Side-chain swaps in a minibinder against ribonuclease H

A helical tryptophan, with other aromatic rings and polar loops nearby, marks this site on bacterial ribonuclease H, the enzyme that cuts the RNA strand of RNA–DNA hybrids. Every structure and outcome here reflects how a prediction model sees the interface, and none is a laboratory measurement.

Target sequence: MSKKIEIWTDGACKGNPGVGGWGALIILDDVEVELKGAEEETTNNRMELTAVIMSLQYIEDNFEDVDELIIHVDSQYVMNPFVQNWLENWQKQGWKTASKTPVKNKDLWQELIKLVDKLNPKWNWVRGHCGIAENERADELANLAIKNLNN

Starting minibinder, 63 residues: RKVTDKEVLLRFWEFVYNHDIEDLDDEEAKEIFEKVYKIFPGYDLKKFKRIFKKFLKEFKEMN

Predicted starting complex, target first:
Amino acid sequence: MSKKIEIWTDGACKGNPGVGGWGALIILDDVEVELKGAEEETTNNRMELTAVIMSLQYIEDNFEDVDELIIHVDSQYVMNPFVQNWLENWQKQGWKTASKTPVKNKDLWQELIKLVDKLNPKWNWVRGHCGIAENERADELANLAIKNLNN
Amino acid sequence: RKVTDKEVLLRFWEFVYNHDIEDLDDEEAKEIFEKVYKIFPGYDLKKFKRIFKKFLKEFKEMN
């Protein structure tokens, strides 16, 4: 029997920049792990990336024999660089976009690439606001993290 | 290789994502149009305008 792990992530931010949070729900059979964190000055896109990075870091740190790793992400910001080969082009162009602007969040992208290369997750790109309970829980965790920081 | 409509559309999305743009006024839309058009020298302007209108519709629906 193959070991399958599913991850659901979301990011949130109050303002641009502003107080932000990230959340993740990790499911292995009947076991659920909830991750969350917050930052005082960040962006939604940084929180979306951070959620994925922290989730994959948790998998690397805690699991050895993962046969199938699926990550569910509703962020087109995270999706498009993988699906459309933007990452490859960015690396070839010295981390510049097609319009020749510096790629923002290069630090997080480089960290994410390292984890993806090691773990080789399967991506499931979900549309936001579709009523998926696991995605809603990840969103809830992100907002809870923000609320806890403000306290 | 010929530049497709999809490739042009994706460069609009790359731009807005990379600049954390969540809302567009007319001035910002004009700037995006001009900067993305420079990526595709010689691309037919009528087709480019059609793709830009498609991008704006998708952007409004997402936001």
């Amino acid at each position: 029997m193959s070991k399958k792990i599913e991850i659901w992530t979301d990011g949130a931010c109050k303002g641009n920049p502003g107080v932000g949070g990230w959340g993740a729900l990790i499911i292995l059979d009947d076991v659920e792990v909830e991750l969350k964190g917050a930052e005082e000055e960040t962006t939604n896109n940084r929180m979306e990336l951070t959620a994925v990075i922290m989730s994959l870091q948790y998998i690397e740190d805690n699991f050895e024999d993962v046969d199938e790793l699926i990550i569910h992400v509703d962020s087109q910001y995270v999706m498009n660089p993988f699906v459309q080969n933007w990452l490859e082009n960015w690396q070839k162009q010295g981390w510049k976009t097609a319009s020749k602007t510096p790629v923002k969040n290069k630090d997080l992208w480089q960290e994410l690439i390292k984890l993806v290369d090691k773990l080789n997750p399967k991506w499931n790109w979900v549309r936001g606001h579709c009523g998926i309970a696991e995605n809603e829980r990840a969103d809830e965790l992100a907002n809870l993290a923000i609320k806890n920081l403000n306290n | 290789r010929k530049v497709t409509d999809k490739e042009v559309l994706l460069r609009f999305w790359e731009f807005v994502y990379n600049h954390d743009i969540e809302d567009l006024d007319d001035e910002e839309a004009k700037e995006i149009f001009e900067k993305v058009y420079k990526i595709f020298p010689g691309y037919d302007l009528k087709k480019f305008k059609r793709i830009f209108k498609k991008f704006l519709k998708e952007f409004k629906e997402m936001n």

The binder lays its first helix against that tryptophan, Trp86, and the target loop around Thr97. Each candidate makes one swap in the reference, meaning the best binder so far, which is initially the starting design.

Can methionine stand in for the binder's Glu14? This first-helix glutamate rests against target Trp86 and Thr97 and hydrogen-bonds to Trp90 and the Ala98 backbone. With Glu14Met, predicted binding is reduced. No reliable pose emerges, probably because methionine offers reach without the carboxylate's hydrogen bonding.

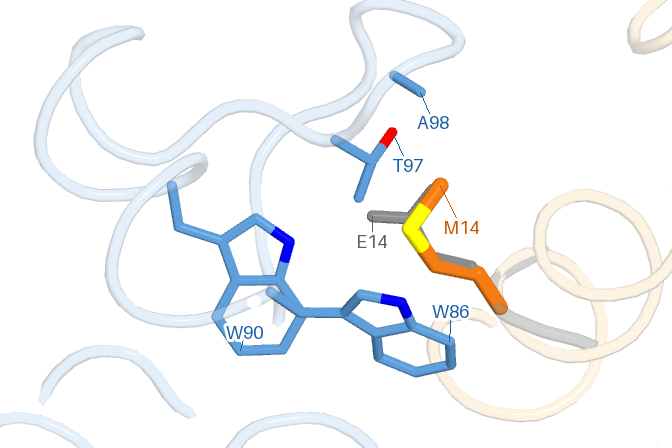
Glu14Met overlaid on the reference pose, with the old side chain gray, the new one orange, and target Trp86, Trp90, Thr97 and Ala98 blue. Dashes in these pictures mark polar contacts in a single prediction; the text goes by what most predictions agree on, which may be fewer bonds.

What about Glu14Leu, which puts a branched hydrocarbon beside the same target tryptophans? This candidate underperforms in silico. The model cannot place it with confidence, suggesting that hydrophobic surface does not replace the polar contacts.

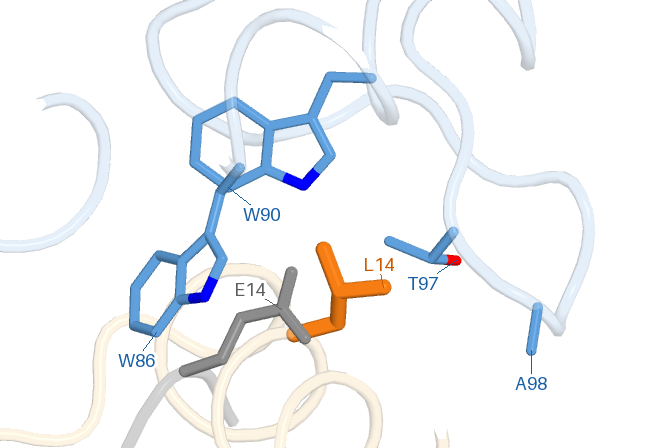
Glu14Leu with target Trp86, Trp90, Thr97 and Ala98.

Would a ring suit those tryptophans, as in Glu14Phe? Predicted binding is reduced, and the pose is uncertain. Like methionine and leucine, phenylalanine lacks the carboxylate, which may be their shared problem.

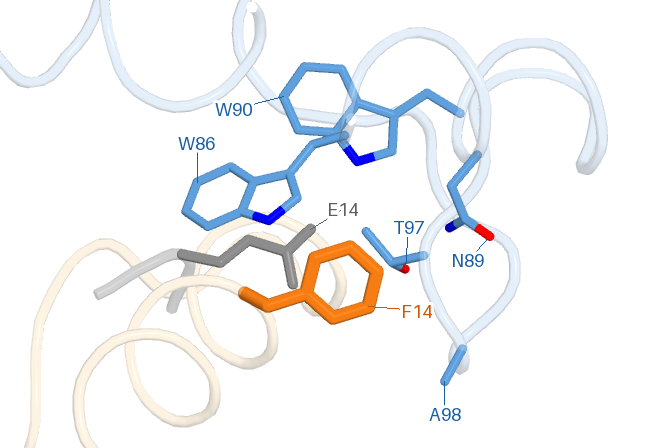
Glu14Phe with target Trp86, Asn89, Trp90, Thr97 and Ala98.

What does Asp20Asn do in the loop after the binder's first helix? The aspartate forms a salt bridge with target Lys104 and hydrogen-bonds to Asn45, while its backbone bonds to Asn16. The swap underperforms in silico and yields no dependable pose. Asparagine is similar in size but neutral, so lost charge is a likely cause.

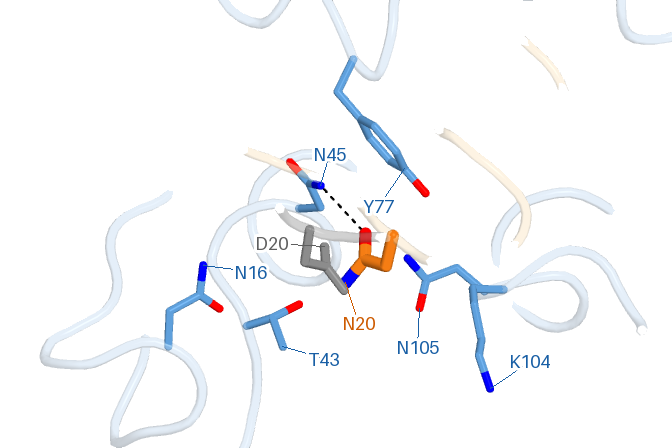
Asp20Asn among target Asn16, Thr43, Asn45, Lys104 and Asn105.

How does the first helix respond to Phe15Pro, where the phenylalanine only grazes target Ser99? Predicted binding is improved, and this candidate becomes the reference. Proline makes no lasting target contact, but the binder shifts. Its Trp13 now lies against target Gln76 and Trp86, and its Tyr17 bonds to the backbone of target Tyr77. Binder Leu10 leaves target Gln84, and binder Glu14 leaves both target tryptophans. Proline restricts the backbone, so it may act by reshaping the helix and repositioning its neighbours.

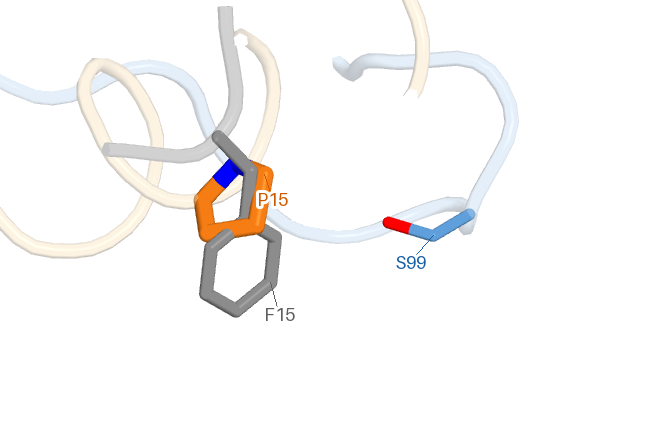
Phe15Pro beside target Ser99.

What follows from reversing a charge in the third helix with Glu61Arg? The glutamate makes only glancing contact with target Arg127. This candidate underperforms the reference in silico. The new arginine sits near Arg127, where like charges probably repel. Elsewhere, binder Asn18 trades hydrogen bonds to the target's Thr101 and Pro102 backbone for one to Ser99.

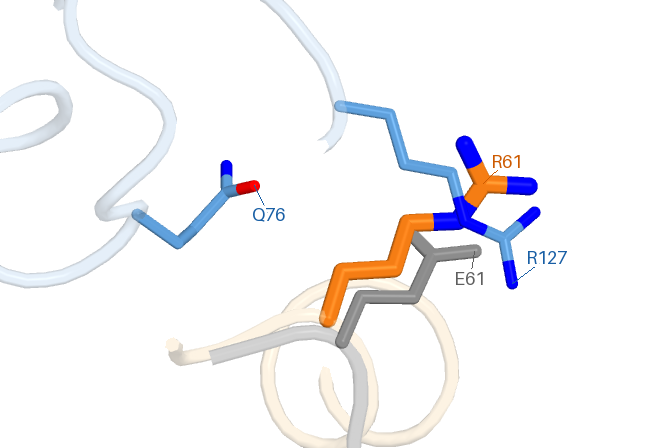
Glu61Arg with target Gln76 and Arg127.

Can the binder's loop take a hydrophobic residue through Asp20Val? In the current pose, the aspartate hydrogen-bonds to target Thr43 and Asn45, and through its backbone to Asn16. Predicted binding is sharply reduced, with no trustworthy pose. Valine, like asparagine, removes the charge, and losing side-chain hydrogen bonds probably adds to the cost.

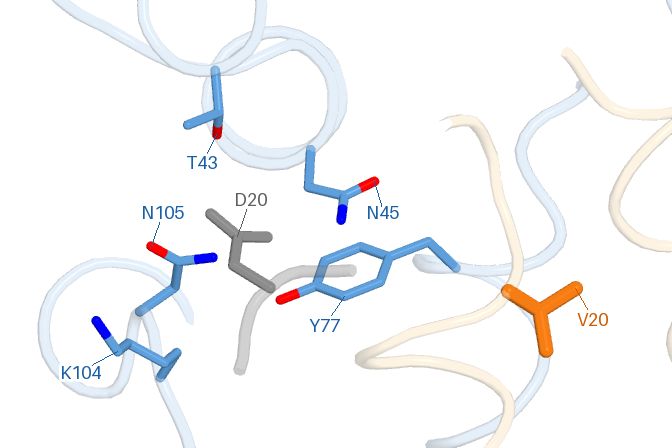
Asp20Val overlaid on the reference pose, with target Thr43, Asn45, Tyr77, Lys104 and Asn105.

How does Glu22Pro fare in the same loop? The glutamate nestles against target Asn44 and Asn45, bonding to both backbones and to the Asn45 side chain. The candidate underperforms in silico. Proline touches target Asn16 instead, and binder Asp20 loses its backbone bond to that residue. The missing hydrogen bonds plausibly outweigh the new packing.

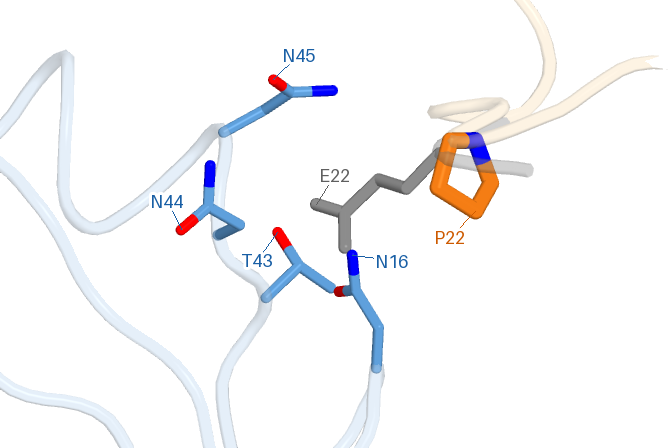
Glu22Pro with target Asn16, Thr43, Asn44 and Asn45.

What happens when Tyr17Trp enlarges a ring on the first helix? The tyrosine sits in a pocket of target Tyr77, Pro81, Trp86, Trp90 and Trp109, bonding to the Tyr77 backbone while its own backbone pairs with that of target Lys104. Predicted binding is greatly reduced. The model finds no convincing placement, perhaps because tryptophan cannot reproduce tyrosine's fit and hydroxyl bond.

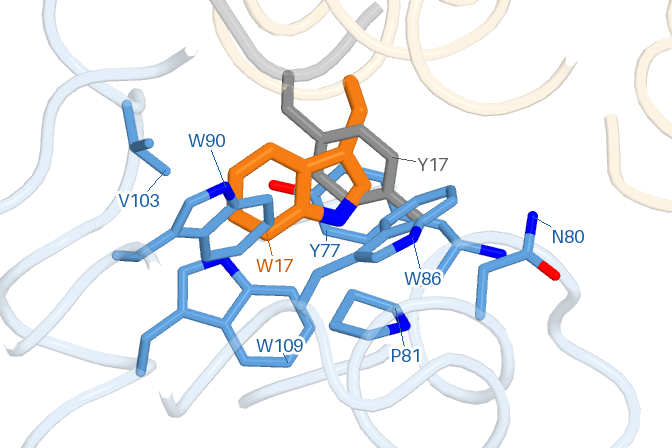
Tyr17Trp overlaid on the reference pose, with target Tyr77, Pro81, Trp86, Trp90 and Trp109.

Does a polar amide suit the binder's tail, as in Met62Gln? The methionine leans on target Gln76 and Tyr77. Against this reference, the swap underperforms badly in silico and leaves the pose unresolved. Lost hydrophobic packing may contribute.

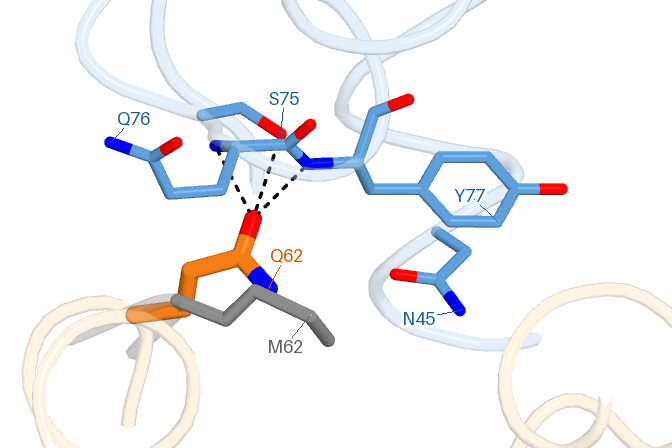
Met62Gln with target Asn45, Ser75, Gln76 and Tyr77.

Could a shorter polar residue serve, with Glu14Asn? The glutamate now touches target Thr97 and Ala98 and bonds to the Ala98 backbone. Predicted binding is much reduced, and no firm pose appears. Polarity alone seems insufficient without glutamate's length or charge.

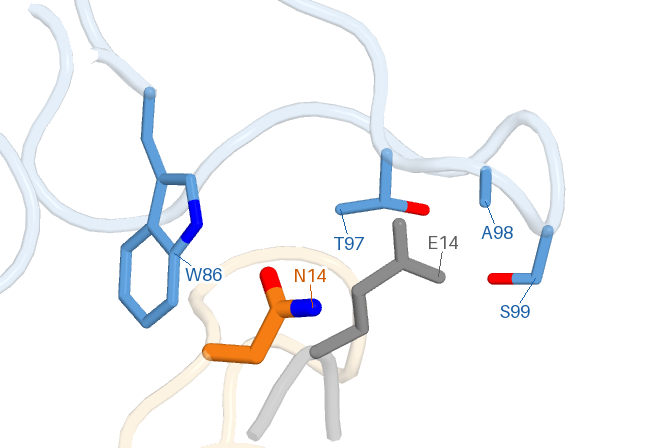
Glu14Asn with target Trp86, Thr97, Ala98 and Ser99.

And how does Glu14Ile do against that same target loop? It underperforms by a wide margin in silico, without a reliable pose. Nonpolar, aromatic and amide replacements have all lost ground, which points to a need for the carboxylate.

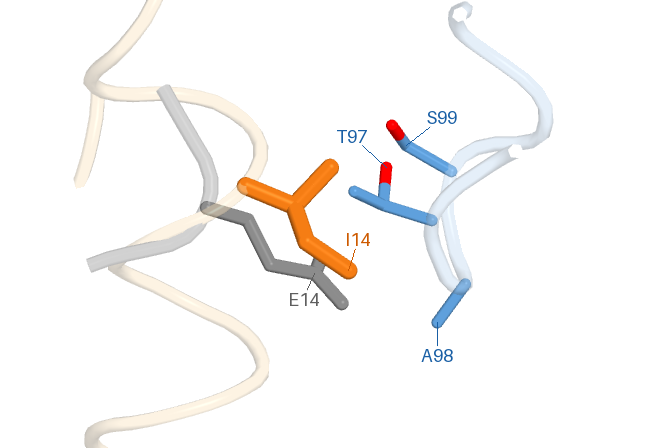
Glu14Ile overlaid on the reference pose, with target Thr97, Ala98 and Ser99.

What does adding a charge with Asn18Glu do? This first-helix asparagine touches target Thr97 and Thr101, bonding to Thr97 and the backbone of Thr101 and Pro102. The candidate outperforms in silico, making Phe15Pro/Asn18Glu the reference. Glutamate keeps the packing and the Thr97 bond but drops the backbone bonds. Binder Val16, Glu58 and Glu61 gain contacts with target Tyr77, Asn80 and Trp125, respectively, while binder Glu22 loses its packing against target Asn45. The benefit may lie in this wider adjustment, since the local contacts do not explain it.

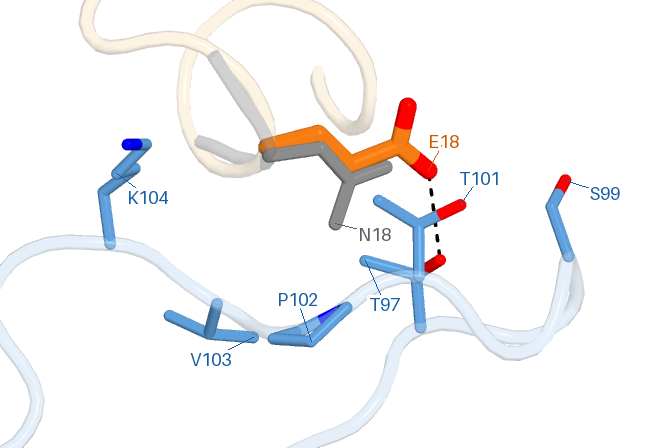
Asn18Glu with target Thr97, Ser99, Thr101, Pro102 and Lys104.

Can a flexible chain occupy the target's aromatic pocket, through Tyr17Met? Predicted binding is strongly reduced. Methionine still reaches target Tyr77 and the tryptophans and keeps the backbone pairing with Lys104, but the Pro81 contact and the bond to the Tyr77 backbone disappear. Binder Val16 also leaves target Tyr77, though binder Glu22 regains its packing on target Asn45. Together with Tyr17Trp, this suggests that the pocket selects for tyrosine's shape and hydroxyl.

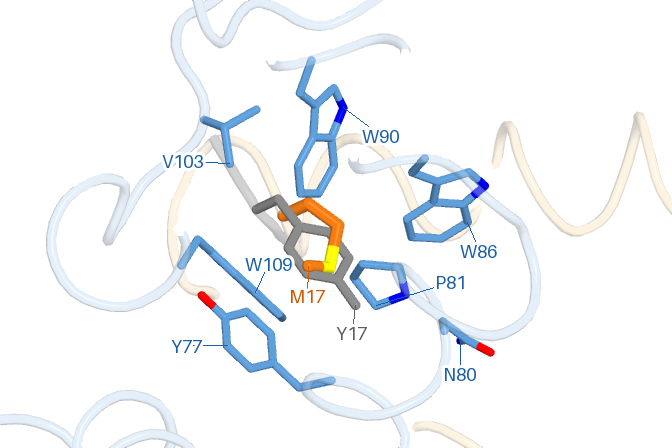
Tyr17Met among target Tyr77, Pro81, Trp86, Trp90 and Trp109.

What if His19Gly removes a side chain that merely brushes target Lys104? The candidate underperforms severely in silico and cannot be placed with confidence. So faint a contact does not explain the loss. Glycine may loosen the end of the first helix and the loop that follows.

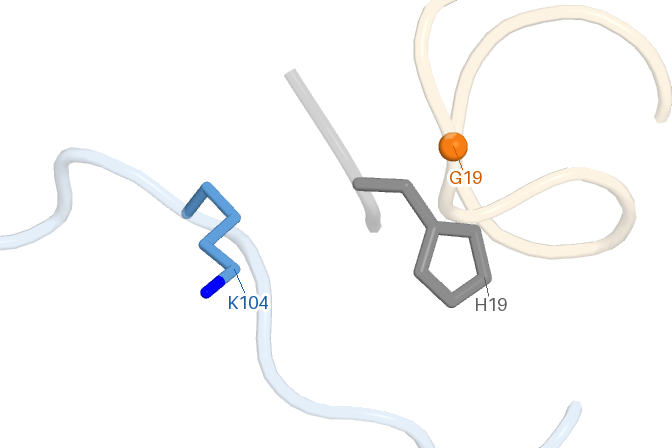
His19Gly overlaid on the reference pose, beside target Lys104.

What comes of Leu9Tyr, at a first-helix position with no persistent target contact? Predicted binding is improved, and the swap joins the reference. Tyrosine lies against target Gln84 and Trp86 and hydrogen-bonds to Asn80, which loses its bond to binder Glu58. A ring tipped with a hydroxyl seems well matched to this partly aromatic, partly polar patch.

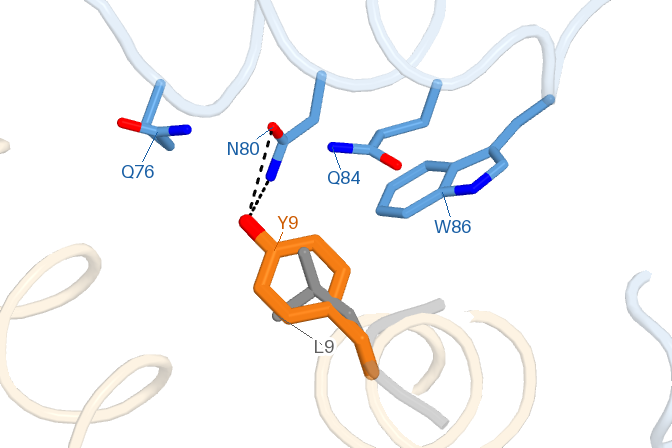
Leu9Tyr with target Gln76, Asn80, Gln84 and Trp86.

How does Met62Gln fare in this reference, where methionine still rests on target Gln76 and Tyr77? This time it outperforms in silico and is carried forward. Glutamine bonds to the backbone of both residues, while binder Glu22 loses its bond to the target's Asn45 backbone. Asn18Glu and Leu9Tyr have both arrived since the earlier attempt and may help position the tail, but their roles cannot be separated.

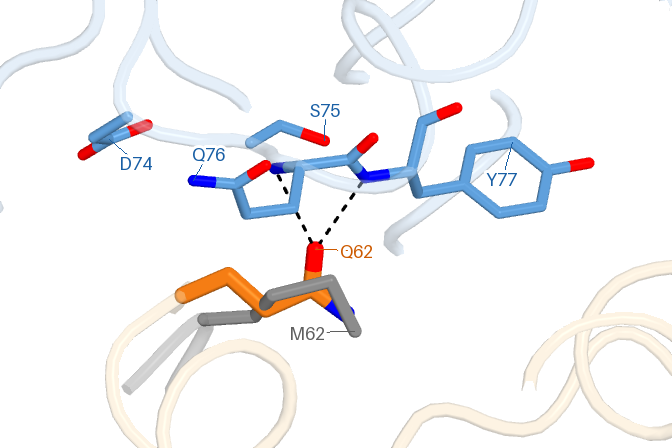
Met62Gln with target Asp74, Ser75, Gln76 and Tyr77.

Would a ring suit the target's threonine loop, as in Glu18Tyr? The glutamate contacts Thr97 and Thr101 there and hydrogen-bonds to Thr97. Predicted binding is greatly reduced. Tyrosine keeps the packing but loses the bond, which both asparagine and glutamate make and which probably matters. Binder Glu14 and Glu22 gain contacts, but binder Asp20 loses its packing on target Thr43, and binder Ile21 its backbone bond to target Asn45.

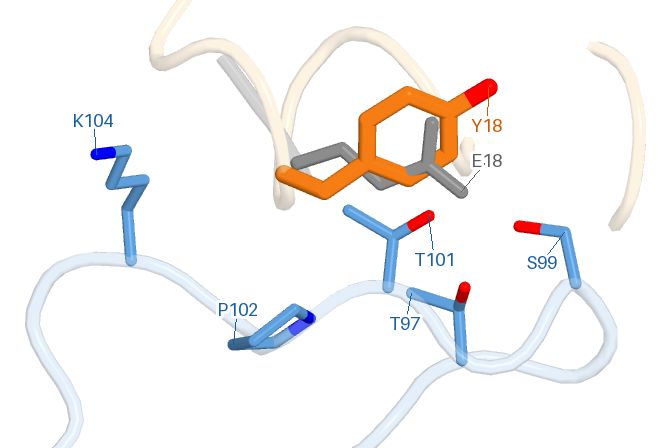
Glu18Tyr with target Thr97, Ser99, Thr101, Pro102 and Lys104.

The best design overall is Leu9Tyr/Phe15Pro/Asn18Glu/Met62Gln. It far outperforms the starting design in silico, and its interface is modelled with confidence.

Final sequence: RKVTDKEVYLRFWEPVYEHDIEDLDDEEAKEIFEKVYKIFPGYDLKKFKRIFKKFLKEFKEQN

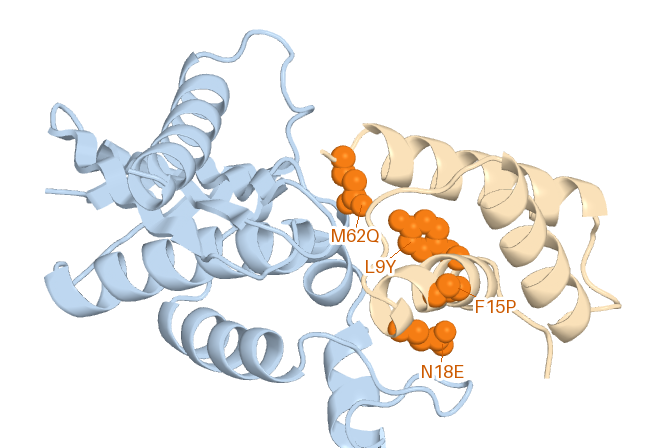
The whole final complex, with the target pale blue, the binder pale orange and the side chains that differ from the start as orange spheres.

The predictions favor a binder whose first helix covers the target's aromatic patch. On the binder, that means tyrosine at 17 to fill the pocket and bond to target backbone, tyrosine at 9 to reach target Asn80 and Trp86, and Trp13 alongside. Facing the target's Thr97 loop, they favor glutamate at 14 and a hydrogen-bonding residue at 18, where glutamate does best of those tried. Binder Asp20 and Glu22 supply acidic, hydrogen-bonding residues for the target's asparagine-rich patch. Proline at binder position 15 appears to help indirectly, and glutamine at 62 helps only with the other retained swaps in place.

The predictions disfavor neutral replacements at binder positions 14 and 20, tryptophan or methionine at 17, tyrosine at 18, glycine at 19, proline at 22, and a positive charge at 61 beside target Arg127. They also suggest that a residue with little target contact can still matter, and that a swap rejected in one background can deserve another look in the next.